User: The target is Hydroxymethylpyrimidine pyrophosphatase.

Target sequence: MSQGRFIVLTDLDDTLFASERALPADAPRTHLAATDAHNQPLSYQTSAQRALWALTQRADIVVPVTGRTSYAIDRVTLPLTGQYRIASHGALVLEEGALAPEWHNAIAPQLSATRQTLDDAARTLRQAFAALGEPIAPTCRVLEDMGVPVYLSIKASGTLSHQAHAACVSVAAGHGLTLHANARNAALRPAYTCKAAACRFVLDQLIKRQPEDTVIGLGDSLSDVGFMGVSDFALAPTNSQLWTHVKELSQ

Starting minibinder: MLEFTIPIKSDEEGDALYNLILDIFVDDDDDYDDDDDDDDDDGGYNVNPVIDYEKGVTFQVVSEEEYEEGKKLNPKLYEELYDKYLKKQ

Backbone model:
Amino acid sequence: MSQGRFIVLTDLDDTLFASERALPADAPRTHLAATDAHNQPLSYQTSAQRALWALTQRADIVVPVTGRTSYAIDRVTLPLTGQYRIASHGALVLEEGALAPEWHNAIAPQLSATRQTLDDAARTLRQAFAALGEPIAPTCRVLEDMGVPVYLSIKASGTLSHQAHAACVSVAAGHGLTLHANARNAALRPAYTCKAAACRFVLDQLIKRQPEDTVIGLGDSLSDVGFMGVSDFALAPTNSQLWTHVKELSQ
Amino acid sequence: MLEFTIPIKSDEEGDALYNLILDIFVDDDDDYDDDDDDDDDDGGYNVNPVIDYEKGVTFQVVSEEEYEEGKKLNPKLYEELYDKYLKKQ
Repeated sequence: MSQGRFIVLTDLDDTLFASERALPADAPRTHLAATDAHNQPLSYQTSAQRALWALTQRADIVVPVTGRTSYAIDRVTLPLTGQYRIASHGALVLEEGALAPEWHNAIAPQLSATRQTLDDAARTLRQAFAALGEPIAPTCRVLEDMGVPVYLSIKASGTLSHQAHAACVSVAAGHGLTLHANARNAALRPAYTCKAAACRFVLDQLIKRQPEDTVIGLGDSLSDVGFMGVSDFALAPTNSQLWTHVKELSQ
Repeated sequence: MLEFTIPIKSDEEGDALYNLILDIFVDDDDDYDDDDDDDDDDGGYNVNPVIDYEKGVTFQVVSEEEYEEGKKLNPKLYEELYDKYLKKQ
């Protein structure tokens, strides 16, 4: 009987490469991994990330699982040659670069109502942010990718203030959206914008995972824990948000 | 800092203008789970929209350098902004 398949689910940014801004000062900038929207160099692989990339390429199936939009994935210069990709934090399941029909059919009934919900939330938050009177208000916009409203994106020029964060919490709760936030950014996500759910769909419906298959999940942040938990094994960089959190718990 | 308000005729026009300014001047960062606190530059100066749906979109030009960079990097979008909204003052 043949051996089961080896399947890798992997985040991209801060897992397999890092922006120049996030690299150590002494890291070489020799292995380009992504360009910005204006086709200028942006992200590179460290030696360790190149080795990790090479390790993933020995798998039978590699699925990128990224927050990047479908058009931002196109700016990754690594050869992403696998059949499937998960983009926009799980809102899009792509097959051969197109929206997988099975995925589209699953989310299509809710797209119109979700667009309205996100638009309403955006207007509410924009007014709330303006009312805070901060020198530079956070911005928010509804992101759309391949015709799918993926999430409401909130960005601060510096740190997202306690009051701005509280507004995000209130608006998310009032609209049935899931809030994710860090120190500078936040997102209000509809139910279908979920990396873990998209990964389960790809494994179950598209790859048709067998009991003898083995899945490894690679990620760097708390937002990746869900899809890494779908896997049999998880791998995280030790210089990541996720690993820092794990170390703090071990105290 | 240069700050002026562009009046709007509808909420929809306000949203369109707000998003157009973002498209020209604010980088599209797709990764909202980045915990990069030490990179924070308290200078915080941007070219930034603030919307009041009754008054319009206030265009904050905090950095002339960033304003000129956005024009240079996104000339077709800037032409649209200029022709539709800035040409009239």

Expert: All structures and binding outcomes here are computational predictions, and none has been measured.

User: What does the first round, Asp31→Leu + Asn48→Ser + Tyr53→Ser in the binder, do?

Expert: It ranks far lower than the start, with no reliable pose. Originally, binder Asn48 hydrogen-bonds to the target's Ala137 backbone and rests on Ile136, Tyr53 lies against target Arg123 and Gln127, and Asp31 hardly makes contact. The short serines may give up useful contacts, but no replacement is isolated.

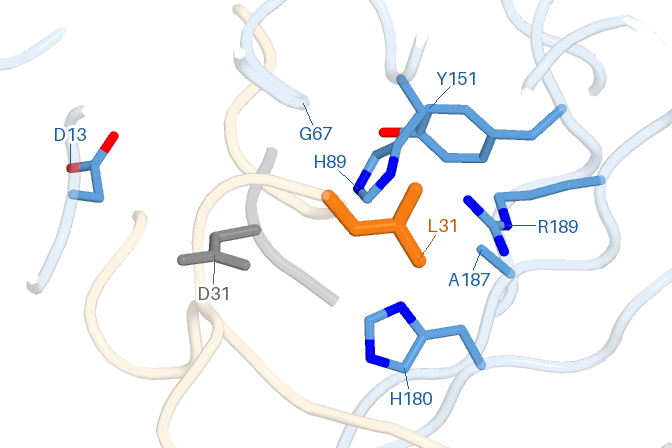
Asp31→Leu near target Asp13 and His89, with the old side chain gray, the new one orange and target residues blue. These views use one predicted model apiece and draw its polar contacts as dashes; the text goes by what most predictions agree on, which may be fewer bonds.

User: What about Asp33→Phe?

Expert: This ranks higher and becomes the working design. In the binder's acidic loop, Asp33 hydrogen-bonds to target Ser221 and Ser223 but sits near the negative Asp224. The pose shifts with Phe33, which only grazes target Asn182 and Asn185, so relief of charge repulsion is a likelier explanation than new packing.

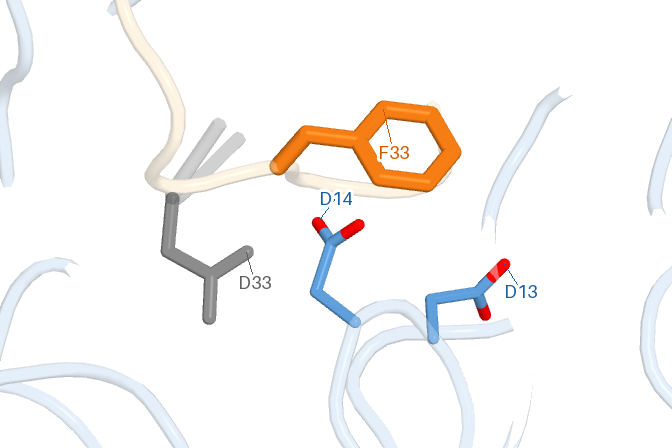
Asp33→Phe with target Asp13 and Asp14, the old binder overlaid on the new pose.

User: How does Ile51→Glu fare?

Expert: It ranks far lower, and no dependable pose emerges. Ile51, on the binder's second strand, rests against target Arg126. Glutamate might seem a natural partner for arginine, but this spot appears to prefer a nonpolar side chain.

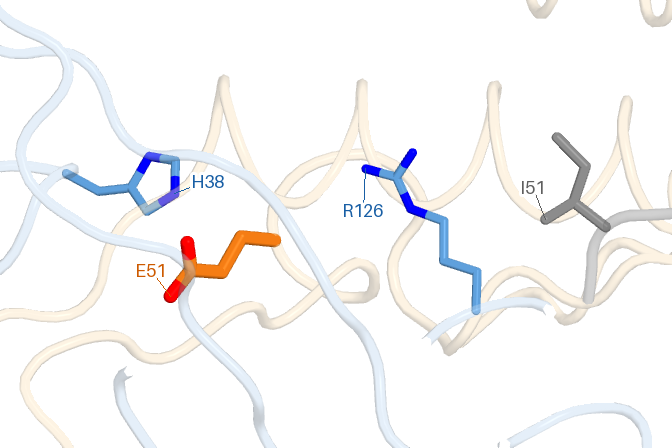
Ile51→Glu with target His38 and Arg126, overlaid on the earlier pose.

User: And Asp11→Glu + Asn46→Lys?

Expert: The pair ranks lower. On the binder's first helix, Glu11 adds a salt bridge to target Arg123, but neighboring Glu12 loses its own. Loop position 46 has no steady contact either way. Binder Asn48 also loses its hydrogen bonds to the target backbone, which may outweigh the gains.

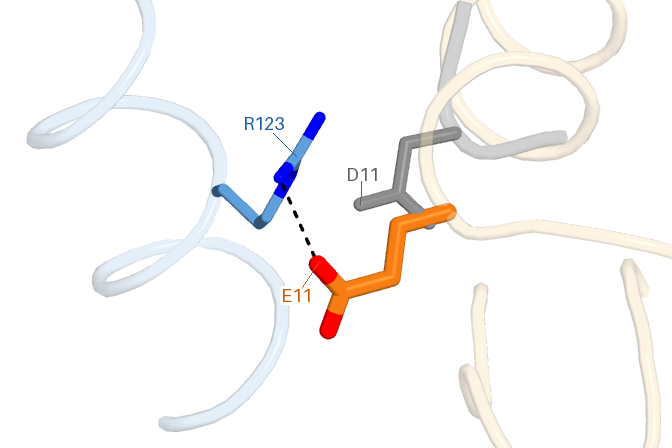
Asp11→Glu beside target Arg123.

User: What happens with Asp28→Lys + Asp36→Glu + Asn74→Phe?

Expert: The design ranks far lower. All three sit in binder loops and start with little or no contact. Glu36 now presses on target Asp14 and approaches Asp220, while Lys28 brushes target Tyr71 and Arg141, so like charges may repel at both places. Phe74 finds no steady partner.

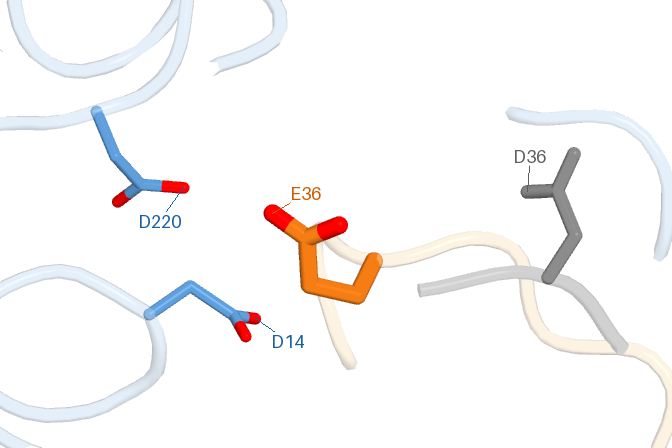
Asp36→Glu with target Asp14 and Asp220, the old binder overlaid on the new pose.

User: Where does Tyr18→Ile + Asn48→Leu land?

Expert: It ranks far lower, without a trustworthy pose. Tyr18, on the binder's first helix, leans on target Arg126 and hydrogen-bonds to the Cys140 backbone, while binder Asn48 bonds to the backbone of target Pro135 and Ala137. Neither new side chain can form hydrogen bonds, so either loss could matter.

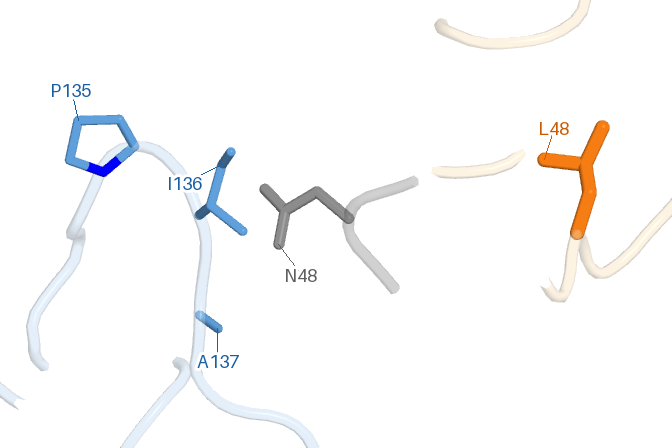
Asn48→Leu with target Pro135, Ile136 and Ala137, overlaid on the earlier pose.

User: What of Asp11→Gln + Asp15→Glu + Tyr45→Glu?

Expert: Together they rank lower. Binder Asp15 forms salt bridges with target Arg123 and Arg126, whereas Glu15 keeps only the first. Gln11 still touches target Arg123, and Glu45 still touches target Ser157. Binder Glu12 also loses its salt bridge, suggesting a poorer match to the arginine pair.

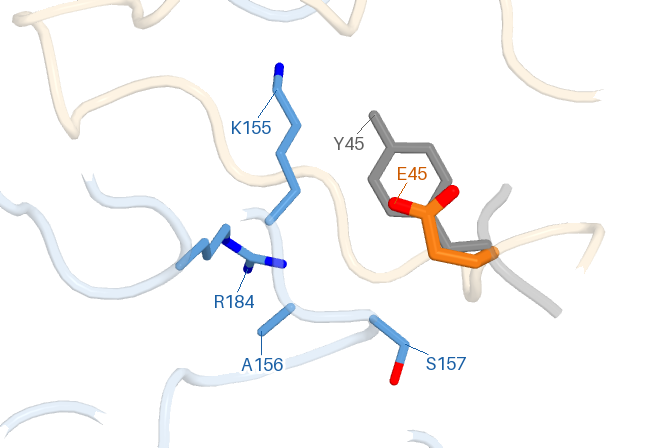
Tyr45→Glu near target Lys155, Ala156, Ser157 and Arg184.

User: How about Asp40→Phe + Tyr53→Asp?

Expert: This variant ranks far lower and has no convincing pose. Binder Asp40 only skims the target, but Tyr53 lies against target Arg123 and Gln127 and hydrogen-bonds to Arg126. As in round one, removing that ring accompanies a large drop, although neither round tests it alone.

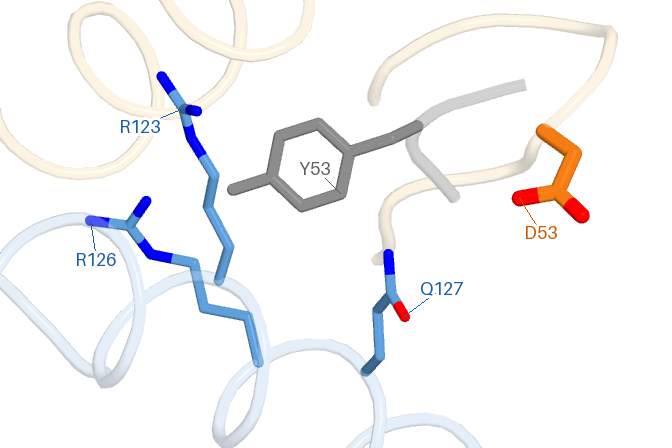
Tyr53→Asp with target Arg123, Arg126 and Gln127, overlaid on the earlier pose.

User: What follows from Tyr18→Leu + Asp23→Asn + Asp34→Glu?

Expert: It ranks far lower, with the pose left uncertain. Leucine cannot reproduce binder Tyr18's hydrogen bond to target Cys140, and neutral asparagine cannot replace Asp23's salt bridge to target Arg141. Asp34 has only a faint contact, making the two helix replacements the likelier causes.

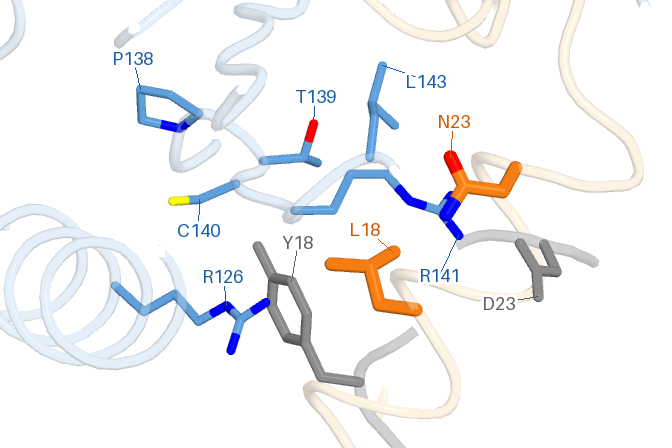
Tyr18→Leu and Asp23→Asn near target Arg126, Cys140 and Arg141, overlaid on the earlier pose.

User: And Leu22→Phe + Asp42→Asn?

Expert: They rank lower. On the binder helix, Phe22 meets target Thr139 and Arg141 just as leucine does. Loop residue 42 goes from grazing target Arg184 to touching Lys155 and hydrogen-bonding to Ala156 and Asn185. Binder Asn48 loses its bond to target Pro135, but the contacts do not clearly explain the decline.

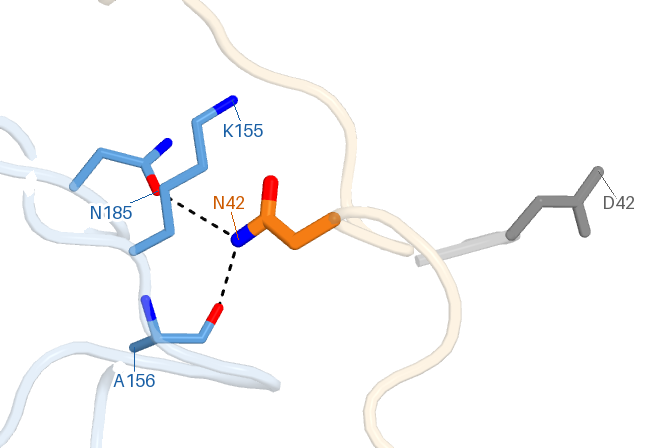
Asp42→Asn with target Lys155, Ala156 and Asn185, the old binder overlaid on the new pose.

User: What does Asp28→Glu + Ile51→Leu give?

Expert: It gives a design that ranks lower. Binder Glu28 gains contact with target Tyr71, but Leu51 only skims target Arg126, and binder Asn48 and Tyr53 each lose a hydrogen bond. Leucine lacks isoleucine's strand-favoring branch near the backbone, which may unsettle this stretch.

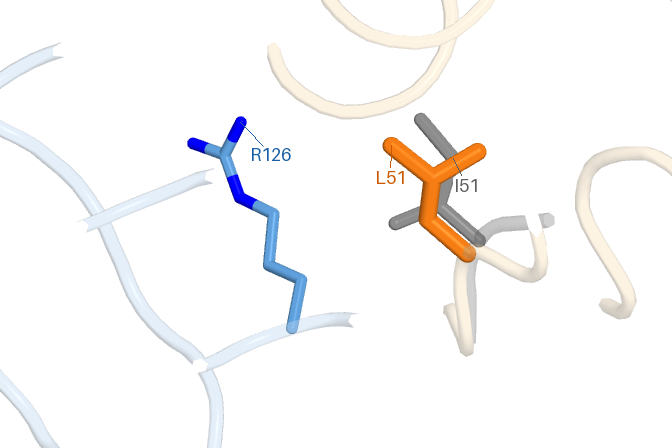
Ile51→Leu beside target Arg126.

User: How does Asp34→Val + Asp40→Glu compare?

Expert: It too ranks lower. Both binder aspartates are marginal contacts, whereas the backbones of Val34 and Glu40 hydrogen-bond to target Asn182 and Arg21, respectively. These apparent gains leave the result unexplained.

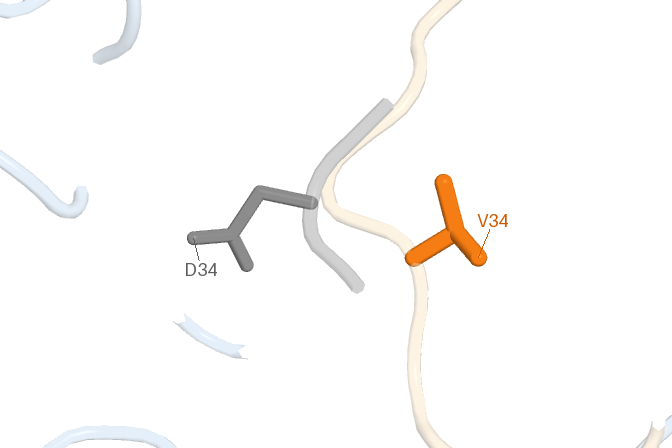
Asp34→Val, the old binder overlaid on the new pose, with no target residue close enough to draw.

User: What about Asn19→Asp + Tyr45→Leu + Ile51→Val?

Expert: This set ranks higher, so all three join Phe33 in the working design. Binder Asp19 turns a faint contact into a salt bridge and backbone hydrogen bond with target Arg141. Tyr45 touches only target Ser157, while Leu45 also reaches Ile136 and Thr139 and bonds to Ser157 through its backbone. Val51 keeps the strand-friendly branching but makes little contact. Charge pairing and nonpolar packing are both plausible contributors.

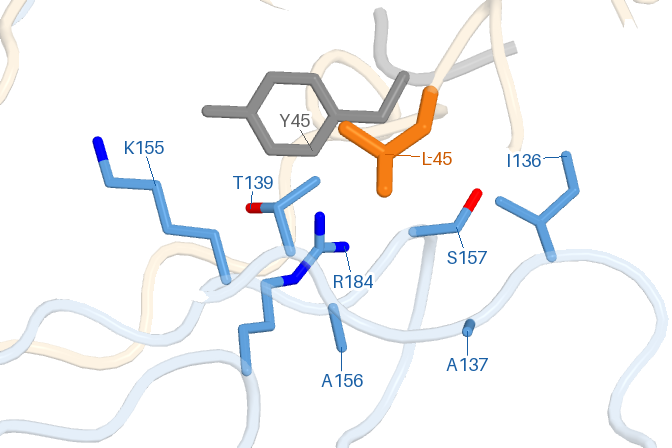
Tyr45→Leu among target Ile136, Thr139 and Ser157.

User: And Asp28→Pro + Pro49→Ile?

Expert: The pair ranks higher and is carried into the working design. Neither binder position starts with a steady contact. Pro28 now rests on target Arg141, which also engages binder Val26 and Asp31 while releasing Asp19, and Ile49 just grazes target Ala137. Proline may stiffen the loop and isoleucine may suit the strand, but their effects cannot be separated.

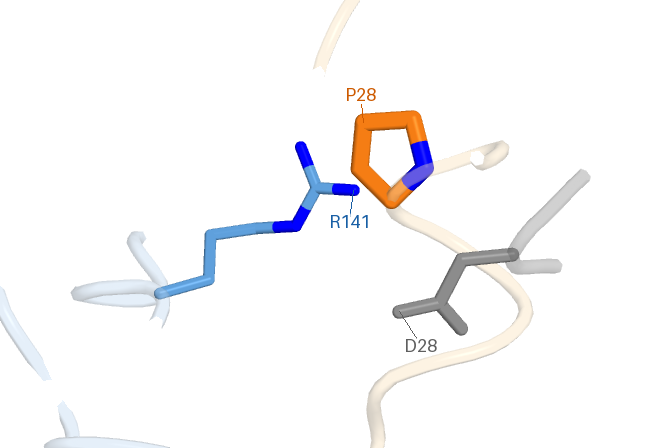
Asp28→Pro beside target Arg141, the old binder overlaid on the new pose.

User: What does Asn48→Pro do?

Expert: It ranks far lower. The binder's hydrogen bonds to the backbone of target Pro135 and Ala137 disappear, and Pro48 merely brushes Ile136. Binder Pro28 and Leu45 lose contacts too. Proline cannot donate a hydrogen bond and fits strands poorly, and this single replacement supports Asn48 as an anchor.

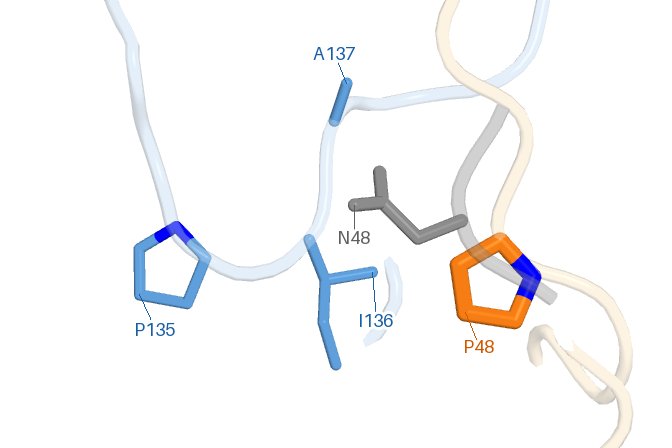
Asn48→Pro near target Pro135, Ile136 and Ala137.

User: How does Asp41→Asn fare?

Expert: It ranks about level, and the working design keeps Asp41. Either side chain at this binder loop position only skims target Arg184, so the charge seems to matter little.

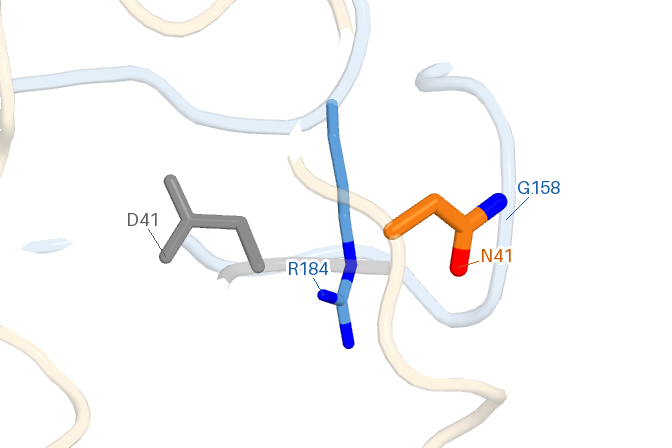
Asp41→Asn with target Gly158 and Arg184, the old binder overlaid on the new pose.

User: Which design ranks highest overall?

Expert: The working design from round fourteen ranks far higher than the start and has a confidently predicted interface. It carries Asn19→Asp + Asp28→Pro + Asp33→Phe + Tyr45→Leu + Pro49→Ile + Ile51→Val.

Its sequence is: MLEFTIPIKSDEEGDALYDLILDIFVDPDDDYFDDDDDDDDDGGLNVNIVVDYEKGVTFQVVSEEEYEEGKKLNPKLYEELYDKYLKKQ

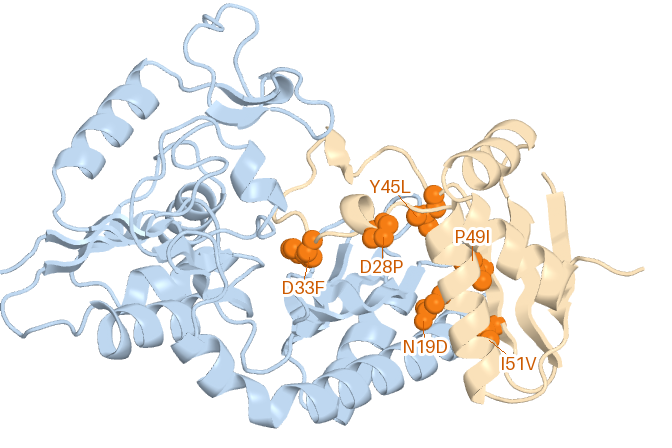
The whole final complex, with the target pale blue, the binder pale orange and side chains that differ from the start as orange spheres.

User: What does this target want from a binder?

Expert: The predictions favor a helix whose acids meet the target's arginines: binder Asp11, Asp15 and Asp19 against Arg123 and Arg126, and Asp23 against Arg141. Binder Tyr18 and Tyr53 supply aromatic packing on the same face, and Leu22 covers target Thr139 and Arg141.

On the binder strand, they favor Asn48 for hydrogen bonds to the target backbone and a nonpolar, beta-branched residue at 51, with Leu45 nearby against target Ile136 and Thr139. In the long binder loop, Pro28 and Asp31 meet target Arg141, and Phe33 ends up nestled against target Tyr151, His180 and Ala187.

They disfavor proline at binder position 48 and glutamate at 51. Less certainly, since these replacements come in groups, they argue against serine or leucine at 48, losing Tyr18 or Tyr53, and extending an acid toward target Asp14 and Asp220.